# Nanobody design against zebrafish WDR83

The target is WD repeat domain-containing protein 83 (wdr83) from Danio rerio, and the binder is a nanobody. All structures and binding outcomes here are computed, and none is measured.

Target sequence: MAFPQPRPQAPQLPQHLWRTVDCQQGAVRAVRFNADGNYLLTCGSDKSLKLWSVSRGTLLKTYSGHGYEVLDADGSYDNSQLCSCSSDKTVILWDVASGQVTRKLRGHAGKVNCVQFNEEATVMLSGSIDGTVRCWDTRSRRMEPIQILDESQDGISSLKVSEHELLTGSVDGRVRRYDLRMGQLQVDYIGSPITCVCFSRDGQCTLSSSLDSTVRLLDKSTGEMLGEYSGHVNKGYKLDCCLTDKDTHVLSCSEDGHVYYWDLVEGSLTLKLPVGKAVVQSLSFHPTEPRLLTSMEGRVQVWGAEPEDAAENES

Starting nanobody: QVQLVETGGGLVQPGGSLRLSCTASGFTFSTYAMNWVRQAPGKGLEWLSGISSGGSYTSYADSVKGRFTISRDNAKNTLYLQMNSLQPDDTAVYFCARDTSSGWYLEDAFDIWGQGTQVTVSS

The two are predicted to dock like this:
């Protein structure tokens, strides 16, 4: 009879509260790491965008210029520019250091739900309840979009850009992937309003969340469903989902005040992280570290894989 | 001016059908989710149905599921409610309402309402 061998420990997941930030922005509609993970952006229902230091938890700058709620934001790879979108139907390009509005772009017929730079920050992409994705040249004085994508039959809820690909999610229940160099479009039918989309870190899969309280992992090239994750509550809110820094787990916000973690491969629930008693509306996973941001009402919380005093001893 | 006007109410016998219309003006109709709500005599407001801005997603209260159908025509700025198999407890004033969440079911927050149309179901 052979002795059992010890199992390797599972990867550590961000489940230890490090910091709570009261943003003083009303409800925080979106929270985002910047590209290097050292800064975070908060999108306020009070019409403000704020930039914070993750490590210090301190406010660095407030960006005022939107006429209604800020719904999403992104930072350029070099930390020189920000973009944001709002219920005021505009996209704003900001200079980070001065806090000045570089461009205020109009054209969407309804609120703008999502915005992101391409990797080079030469283009901003925005998605609106008007059912269009609009591409804006960051370098041009022109106020018109350089491209309008209008394939969606209902509002755009989420978009992500990776290299030459654009991934979009729509209320029409479809996930669309545009190959911007080849001019190709793939459509995956989910059948329920999409709330968030993202790529896997290895670029081989897409992840989507929808109002049927289900997160789905698809093979990017074939559209085959590889995984299905449920047990959380997503029935009426635009909630975020993501993959961990090493593609080991799937995460989702939930209307029950938790963040849910599932093992990517087995599909089993690994962790049900209690954040609070209200809707967890937004999350962001650090690009390279096991660190998570959550927003619930007007608070942002930073979560780490180990207790904060242990992390401080290692700096 | 922002306005919603309901039409199509009236008197109908039990088991009958009616189609309500709601015409929108003064705003970009196609970028808002829309709802139907009713109020029976002496009762509170009851949400009945909602439809996304593009019309691709609909939802219904249990009390009307299978009998009522919500739809919209964005080219005509018009919202519809087809009501079948009507019963006396469907007697109410029916309102259309604009959803502030613009296609998201984030709380029941309706910022613009019509004046309502009376539906009476009796023999």
């Amino acid at each position: 009879m052979a002795f059992p061998q010890p199992r390797p420990q599972a990867p550590q997941l961000p489940q230890h509260l490090w910091r709570t930030v009261d943003c003083q922005q009303g409800a925080v509609r979106a929270v985002r790491f910047n590209a290097d993970g050292n800064y975070l952006l908060t999108c306020g229902s009070d019409k403000s965008l704020k930039l914070w230091s993750v490590s210090r938890g301190t406010l660095l700058k407030t960006y005022s210029g939107h006429g209604y709620e800020v719904l999403d934001a992104d930072g350029s790879y070099d930390n020189s520019q920000l973009c944001s979108c709002s219920s005021d139907k505009t996209v704003i390009l900001w200079d980070v250091a001065s806090g000045q509005v570089t461009r205020k772009l109009r054209g969407h017929a309804g609120k703008v739900n999502c915005v992101q730079f391409n990797e080079e920050a030469t283009v901003m992409l925005s998605g609106s309840i008007d059912g269009t994705v609009r591409c804006w040249d960051t370098r041009s004085r022109r106020m018109e979009p350089i491209q309008i994508l209008d394939e969606s039959q209902d509002g755009i809820s989420s978009l992500k850009v990776s290299e030459h690909e654009l991934l979009t999610g729509s209320v029409d229940g479809r996930v669309r992937r545009y190959d911007l160099r080849m001019g190709q479009l793939q459509v995956d039918y989910i059948g329920s309003p999409i709330t968030c989309v993202c790529f896997s870190r290895d670029g081989q899969c897409t992840l989507s969340s929808s109002l049927d309280s289900t997160v789905r992992l698809l093979d990017k090239s074939t559209g085959e469903m590889l995984g299905e994750y449920s047990g959380h509550v997503n029935k009426g809110y635009k909630l975020d989902c993501c993959l961990t820094d090493k593609d080991t787990h799937v995460l989702s916000c939930s209307e029950d005040g938790h963040v849910y973690y599932w093992d990517l491969v087995e599909g089993s629930l690994t962790l049900k992280l209690p954040v609070g008693k209200a809707v967890v509306q937004s999350l962001s996973f650090h690009p390279t570290e096991p660190r998570l941001l959550t927003s619930m009402e007007g608070r942002v919380q930073v979560w780490g894989a180990e207790p904060e005093d242990a992390a401080e001893n290692e700096s | 001016q922002v306005q919603l006007v309901e039409t199509g109410g009236g008197l109908v016998q039990p088991g009958g059908s009616l189609r309500l219309s709601c015409t929108a003006s003064g705003f970009t109709f196609s970028t808002y989710a829309m709802n139907w709500v009713r109020q029976a005599p002496g009762k509170g407001l009851e949400w009945l149905s909602g439809i996304s801005s593009g019309g691709s997603y609909t939802s219904y209260a249990d009390s009307v599921k299978g009998r009522f159908t919500i739809s919209r025509d964005n080219a005509k700025n018009t919202l519809y409610l087809q009501m079948n198999s009507l019963q006396p407890d469907d007697t109410a004033v029916y309102f259309c309402a604009r959803d502030t969440s613009s296609g998201w079911y984030l709380e029941d927050a309706f910022d613009i309402w019509g004046q309502g149309t009376q539906v009476t179901v009796s023999s």

Numbering runs sequentially along each chain, without an antibody scheme. The site consists mostly of target loops. The binder's CDR2 surrounds target D154 with hydrogen bonds from positions 52 to 56, while CDR1 rests T31 against target A109, G110 and D130. CDR3 reaches target K111, S157, V171 and the loop from G236 to K238. Each candidate mutates the incumbent, the best design so far.

## CDR3 around target V171 and K238

Candidate 1 changes S to E at position 102, W to E at 104 and L to P at 106. Binder S102 grazes target K111 and I129, W104 lies against S157, V171 and K238, and L106 meets Y237. Versus the incumbent, the candidate is predicted to bind worse and is dropped. The pose shifts: E102 hydrogen-bonds to target Y68, P106 has no stable contact, and E104 approaches target E297. Lost packing and charge repulsion are plausible causes.

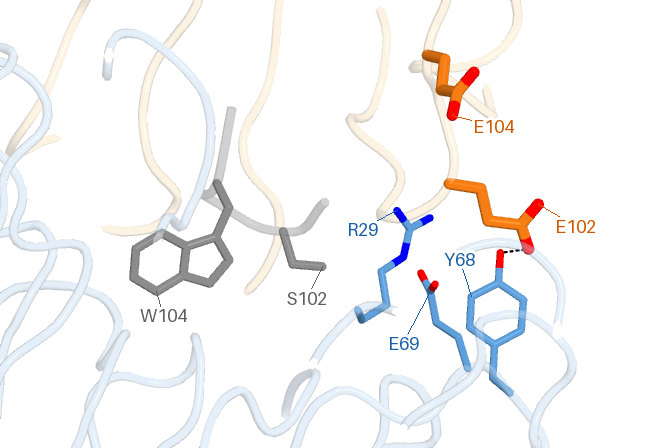
W to E at 104 and S to E at 102 near target R29, Y68 and E69, with the old binder overlaid on the new pose, old side chains gray, new ones orange and target residues blue. Here and below, any dashes link polar atoms that lie close in one sampled model; the text counts only contacts that most of the models share.

Candidate 2 changes S to M at position 53 and W to L at 104. S53 touches target I129 and hydrogen-bonds to D154, while W104 covers S157, V171 and K238. Introducing the pair lowers predicted affinity, so neither stays. M53 contacts target I129, D130 and D154, L104 moves to L211 and Y237, and binder T31 loses its packing. Leucine may be a poor substitute for the broad ring, though methionine also removes a hydroxyl beside D154.

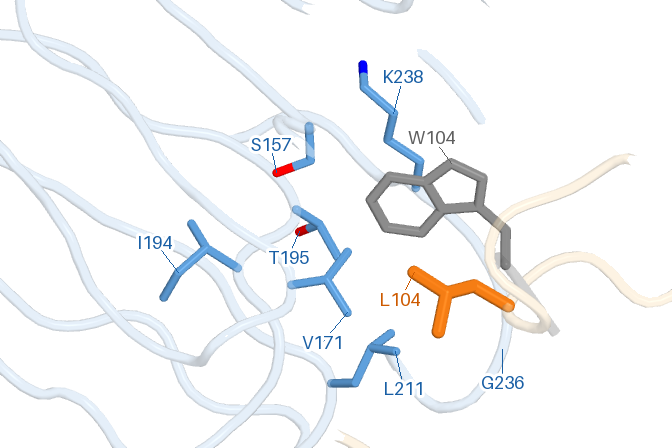
W to L at 104, with target S157, V171, L211 and K238.

Candidate 3 changes S to W at position 102, where serine only brushes target K111 and I129. The mutation is a predicted gain for binding, and this design becomes the incumbent. W102 merely skims target N113, I129 and V171, so its own contacts do not explain the gain.

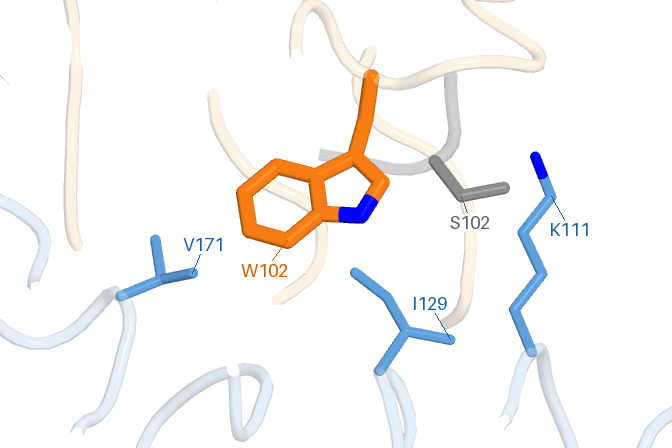
S to W at 102, with target K111, I129 and V171.

Candidate 4 changes T to P at position 100, G to W at 103 and W to Y at 104. T100 grazes target K111, and G103 grazes G236 and Y237. W104 packs against target S157, V171, T195 and K238 and makes backbone hydrogen bonds. The computed verdict is roughly unchanged binding, and the incumbent stands. W103 takes over S157 and K238, among other contacts, while Y104 sits on G236. One tryptophan may be compensating for the other.

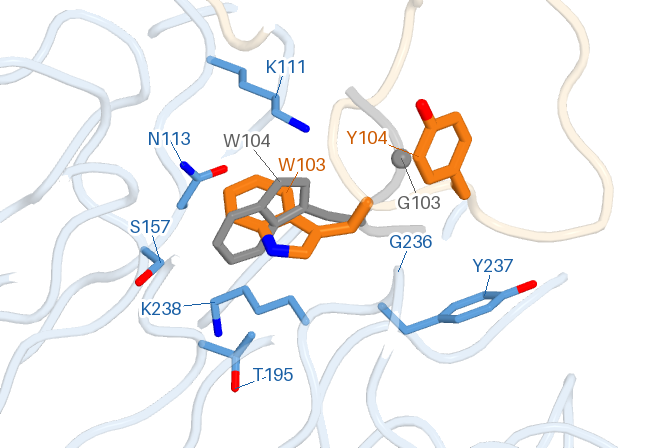
W to Y at 104 and G to W at 103, old binder overlaid on the new pose, with target S157, G236, Y237 and K238.

Candidate 5 changes S to T at position 56, W to E at 104 and Y to L at 105. S56 contacts target D154 and D172, W104 holds the surface around V171 and K238, and Y105 rests on R29, L71 and Q281. Against the incumbent, this set binds worse in the model and is discarded. T56 adds target Q153, but E104 packs only against G236, and L105 scarcely reaches Y237. Removing both aromatic rings probably costs too much packing.

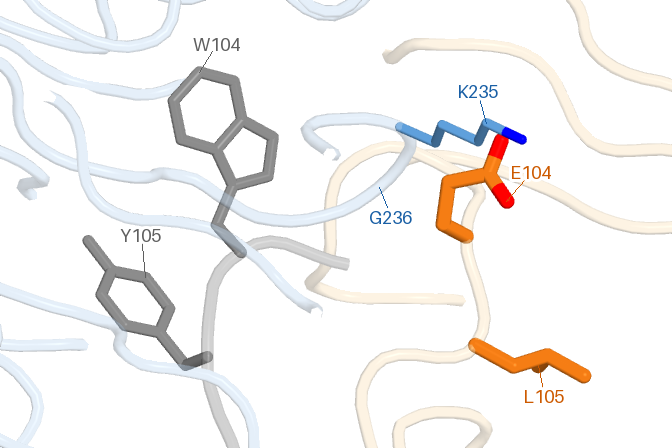
W to E at 104 and Y to L at 105, old binder overlaid on the new pose, with target K235 and G236.

Candidate 6 changes S to R at position 30, G to W at 103 and Y to M at 105. S30 has no stable contact, G103 skims target G236 and Y237, and Y105 meets R29, L71 and Q281. Introducing them keeps predicted affinity about level, and none is retained. In a shifted pose, W103 spreads across target N113, S157, V171 and K238, while binder W104 leaves V171, T195 and K238. This looks like an exchange of contacts with little net benefit.

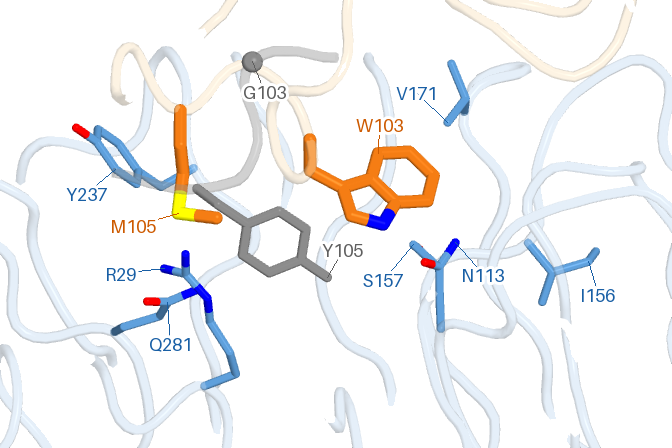
G to W at 103 and Y to M at 105, with target N113, S157, V171, Y237 and Q281.

## CDR2 at target D154, alongside CDR3

Candidate 7 changes S to T at position 56, S to D at 101 and G to W at 103. S56 hydrogen-bonds to target D154 and touches D172; S101 lightly contacts K111, as G103 does G236 and Y237. The combination is a gain for modelled binding, and all three mutations enter the incumbent. T56 keeps the D154 bonds and adds Q153, D101 still only grazes K111, and W103 leans on K238. The added packing may help, but this comparison cannot divide the credit.

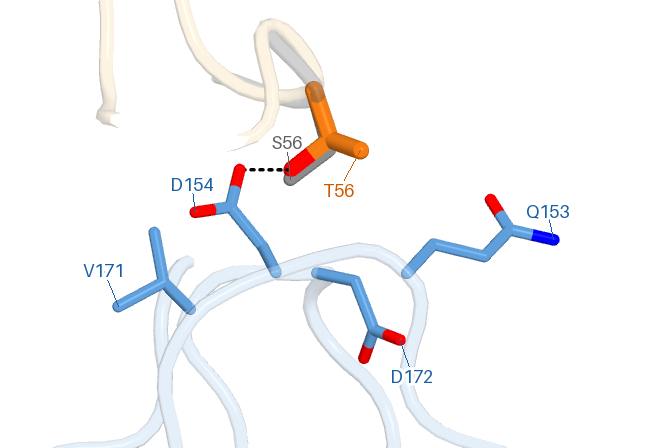
S to T at 56, with target Q153, D154, V171 and D172.

Candidate 8 reverts T to S at position 56, where threonine contacts target Q153, D154 and D172. The verdict is reduced predicted binding, so T56 stays. Serine keeps the D154 bonds and adds one to the V171 backbone, yet loses Q153. Threonine's extra methyl group probably supplies useful packing beside the hydrogen bonds.

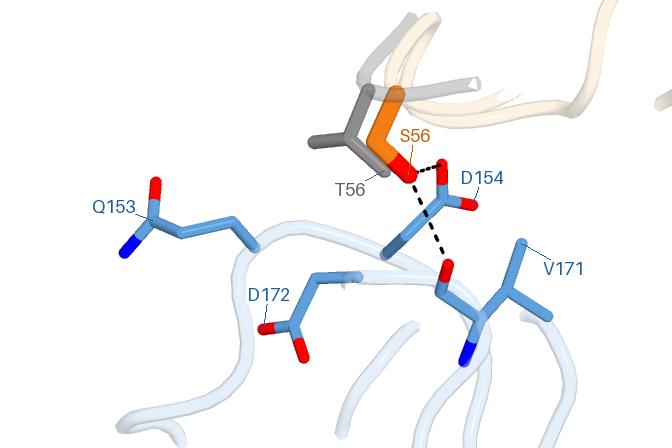
T to S at 56, with target Q153, D154, V171 and D172.

## CDR1 and the CDR3 aromatics

Candidate 9 changes A to W at position 33, S to Y at 59 and W to E at 104. Neither A33 nor S59 has a lasting contact, and W104 now rests on target K238. The candidate is predicted to bind about as well as the incumbent, which remains. The pose shifts, W33 reaches target V171, and Y59 and E104 contribute little or no contact. Binder W102 picks up S157 and K238, possibly covering for the missing ring.

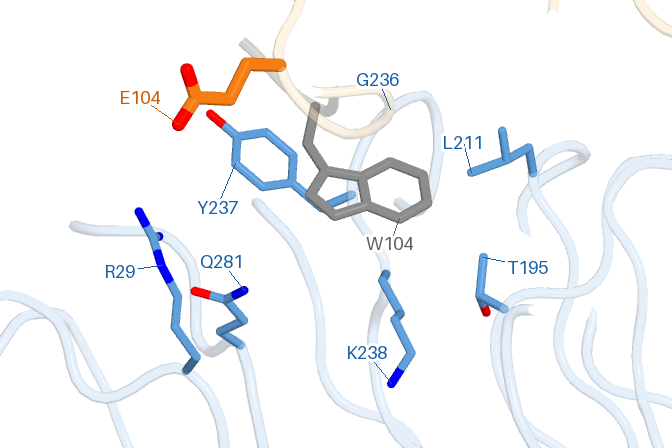
W to E at 104, with target R29, G236, Y237 and K238.

Candidate 10 changes W to E at both positions 102 and 104. W102 brushes target K111, and W104 lies against K238. Introducing the glutamates lowers computed affinity, and both are rejected. E102 meets target I129, while E104 contacts G236 and Y237. These contacts apparently cannot replace two large nonpolar rings, and partly burying carboxylates may add a cost.

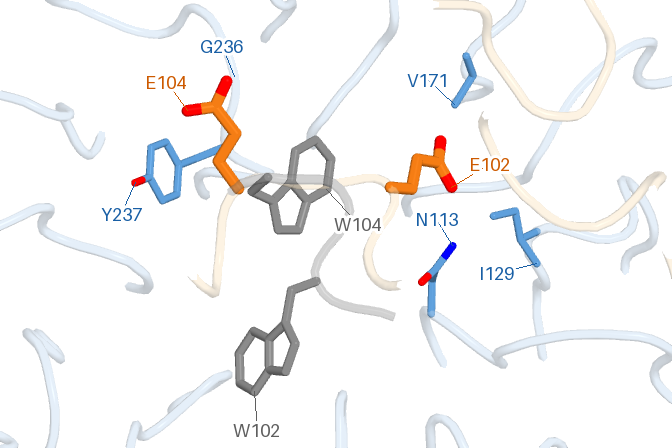
W to E at 102 and 104, old binder overlaid on the new pose, with target I129, G236 and Y237.

Candidate 11 changes A to W at position 33 and Y to L at 105. A33 has no steady partner, and Y105 now sits against target Y237. The pair is approximately binding-neutral in the model and is set aside. W33 reaches target V171, and L105 contacts G236 and Y237. Leucine seems an adequate substitute, but the extra contacts bring no evident benefit.

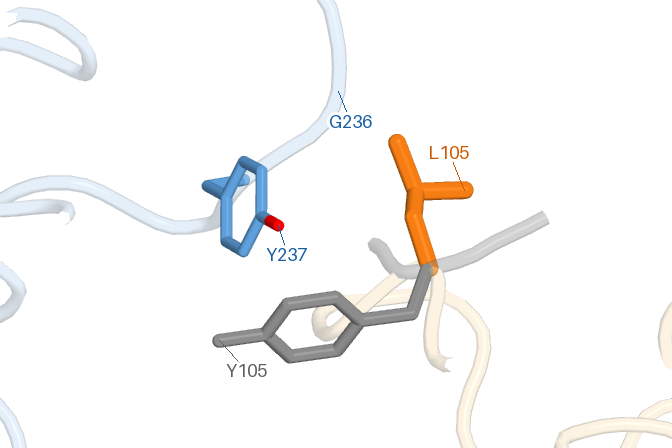
Y to L at 105, with target G236 and Y237.

Candidate 12 changes Y to M at position 105, again replacing the ring beside target Y237. The predicted verdict is essentially unchanged binding, so tyrosine stays. M105 packs against G236 and Y237 and makes a backbone hydrogen bond to Y237, suggesting that this position need not be aromatic.

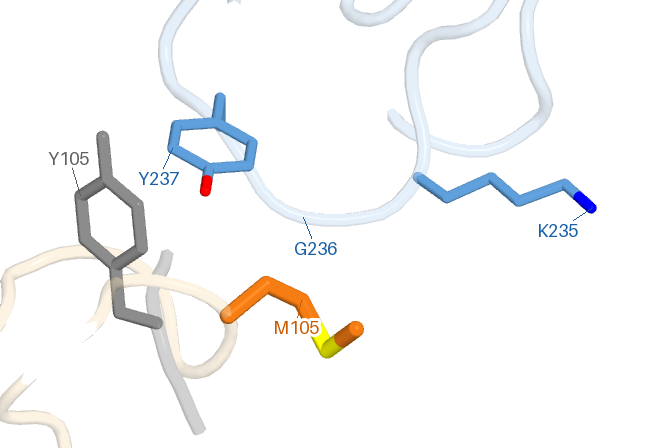
Y to M at 105, with target K235, G236 and Y237.

Candidate 13 changes S to R at position 30, A to W at 33 and Y to L at 105. Of the old residues, only Y105 has a steady partner, target Y237. Versus the incumbent, the candidate is predicted to bind better and replaces it. W33 meets target V171, L105 grazes R29 and Y237, and R30 skims A109 and D130. Only R30 distinguishes this from candidate 11, so arginine appears to help in this background. Attraction to acidic D130 is plausible, although such light contact does not establish it.

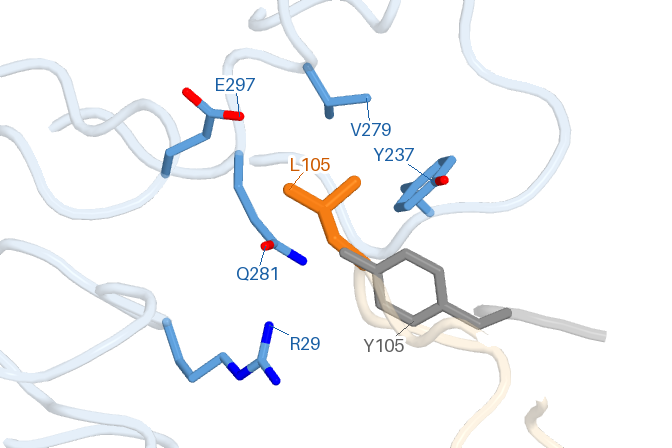
Y to L at 105, old binder overlaid on the new pose, with target R29, Y237 and Q281.

## CDR3 near target K111

Candidate 14 changes W to E at position 102 and E to Y at 107. W102 just reaches target G236, and E107 has no stable contact. Introducing both leaves predicted affinity about the same, and neither is kept. Y107 finds no partner. E102 forms a salt bridge with target K111 and a hydrogen bond to N113, but binder D101 loses its own K111 bridge, so the changes may cancel.

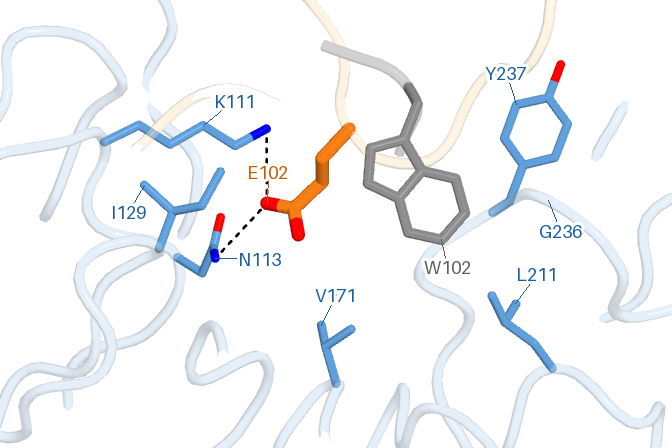
W to E at 102, with target K111, N113 and I129.

Candidate 15 changes T to P at position 100, whose backbone hydrogen-bonds to target K111. The mutation is computed to be about binding-neutral and is not adopted. P100 loses that bond, perhaps offset by new contacts from binder T31 to target I129 and from L105 to R29 and Q281.

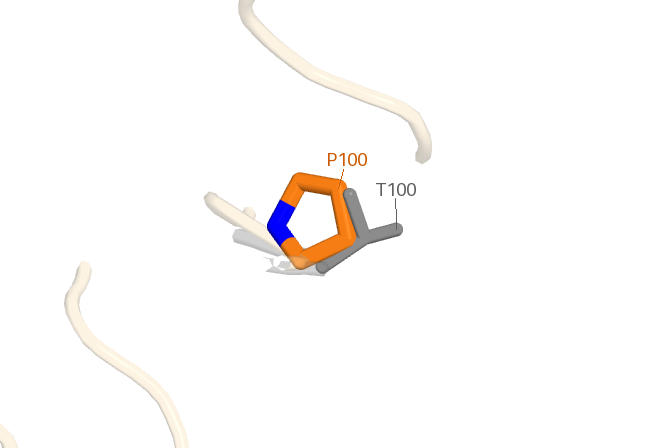
T to P at 100, with no target residue close enough to draw.

## The whole interface

Candidate 13 is the overall best and is predicted to bind far better than the start. Its new residues are R30, W33, T56, D101, W102, W103 and L105.

Final nanobody: QVQLVETGGGLVQPGGSLRLSCTASGFTFRTYWMNWVRQAPGKGLEWLSGISSGGTYTSYADSVKGRFTISRDNAKNTLYLQMNSLQPDDTAVYFCARDTDWWWLLEDAFDIWGQGTQVTVSS

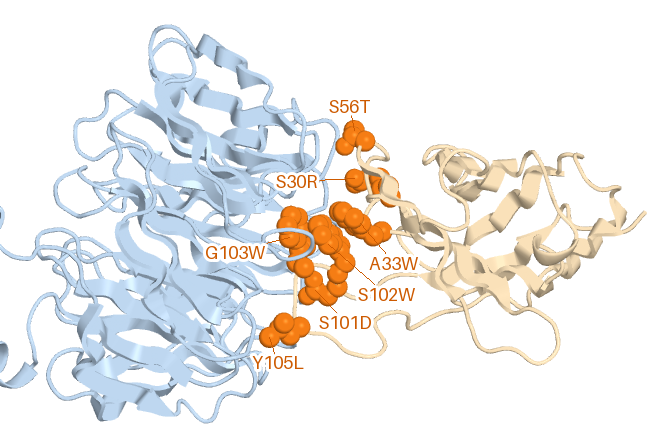
The final complex, with the target pale blue, the binder pale orange and side chains that differ from the start as orange spheres.

The predictions favor small CDR2 residues that surround target D154 with hydrogen bonds, with threonine preferred over serine at 56 and Y57 resting on target P193 and L211. In CDR1, they favor T31 against target A109, G110 and D130, and arginine at 30 in a design that also places W33 on V171.

In CDR3, the favored arrangement pairs acidic D101 with target K111, despite nearby target E69, and relies on broad rings. W103 covers target S157, V171, T195, Y237 and K238, while W104 covers R29, L71 and Q281. Tryptophan is preferred over serine at 102, and 105 tolerates tyrosine, methionine or leucine. The main change to avoid is replacing W104, particularly with glutamate: no candidate lacking it improves predicted binding and most do worse, although each carries other mutations too.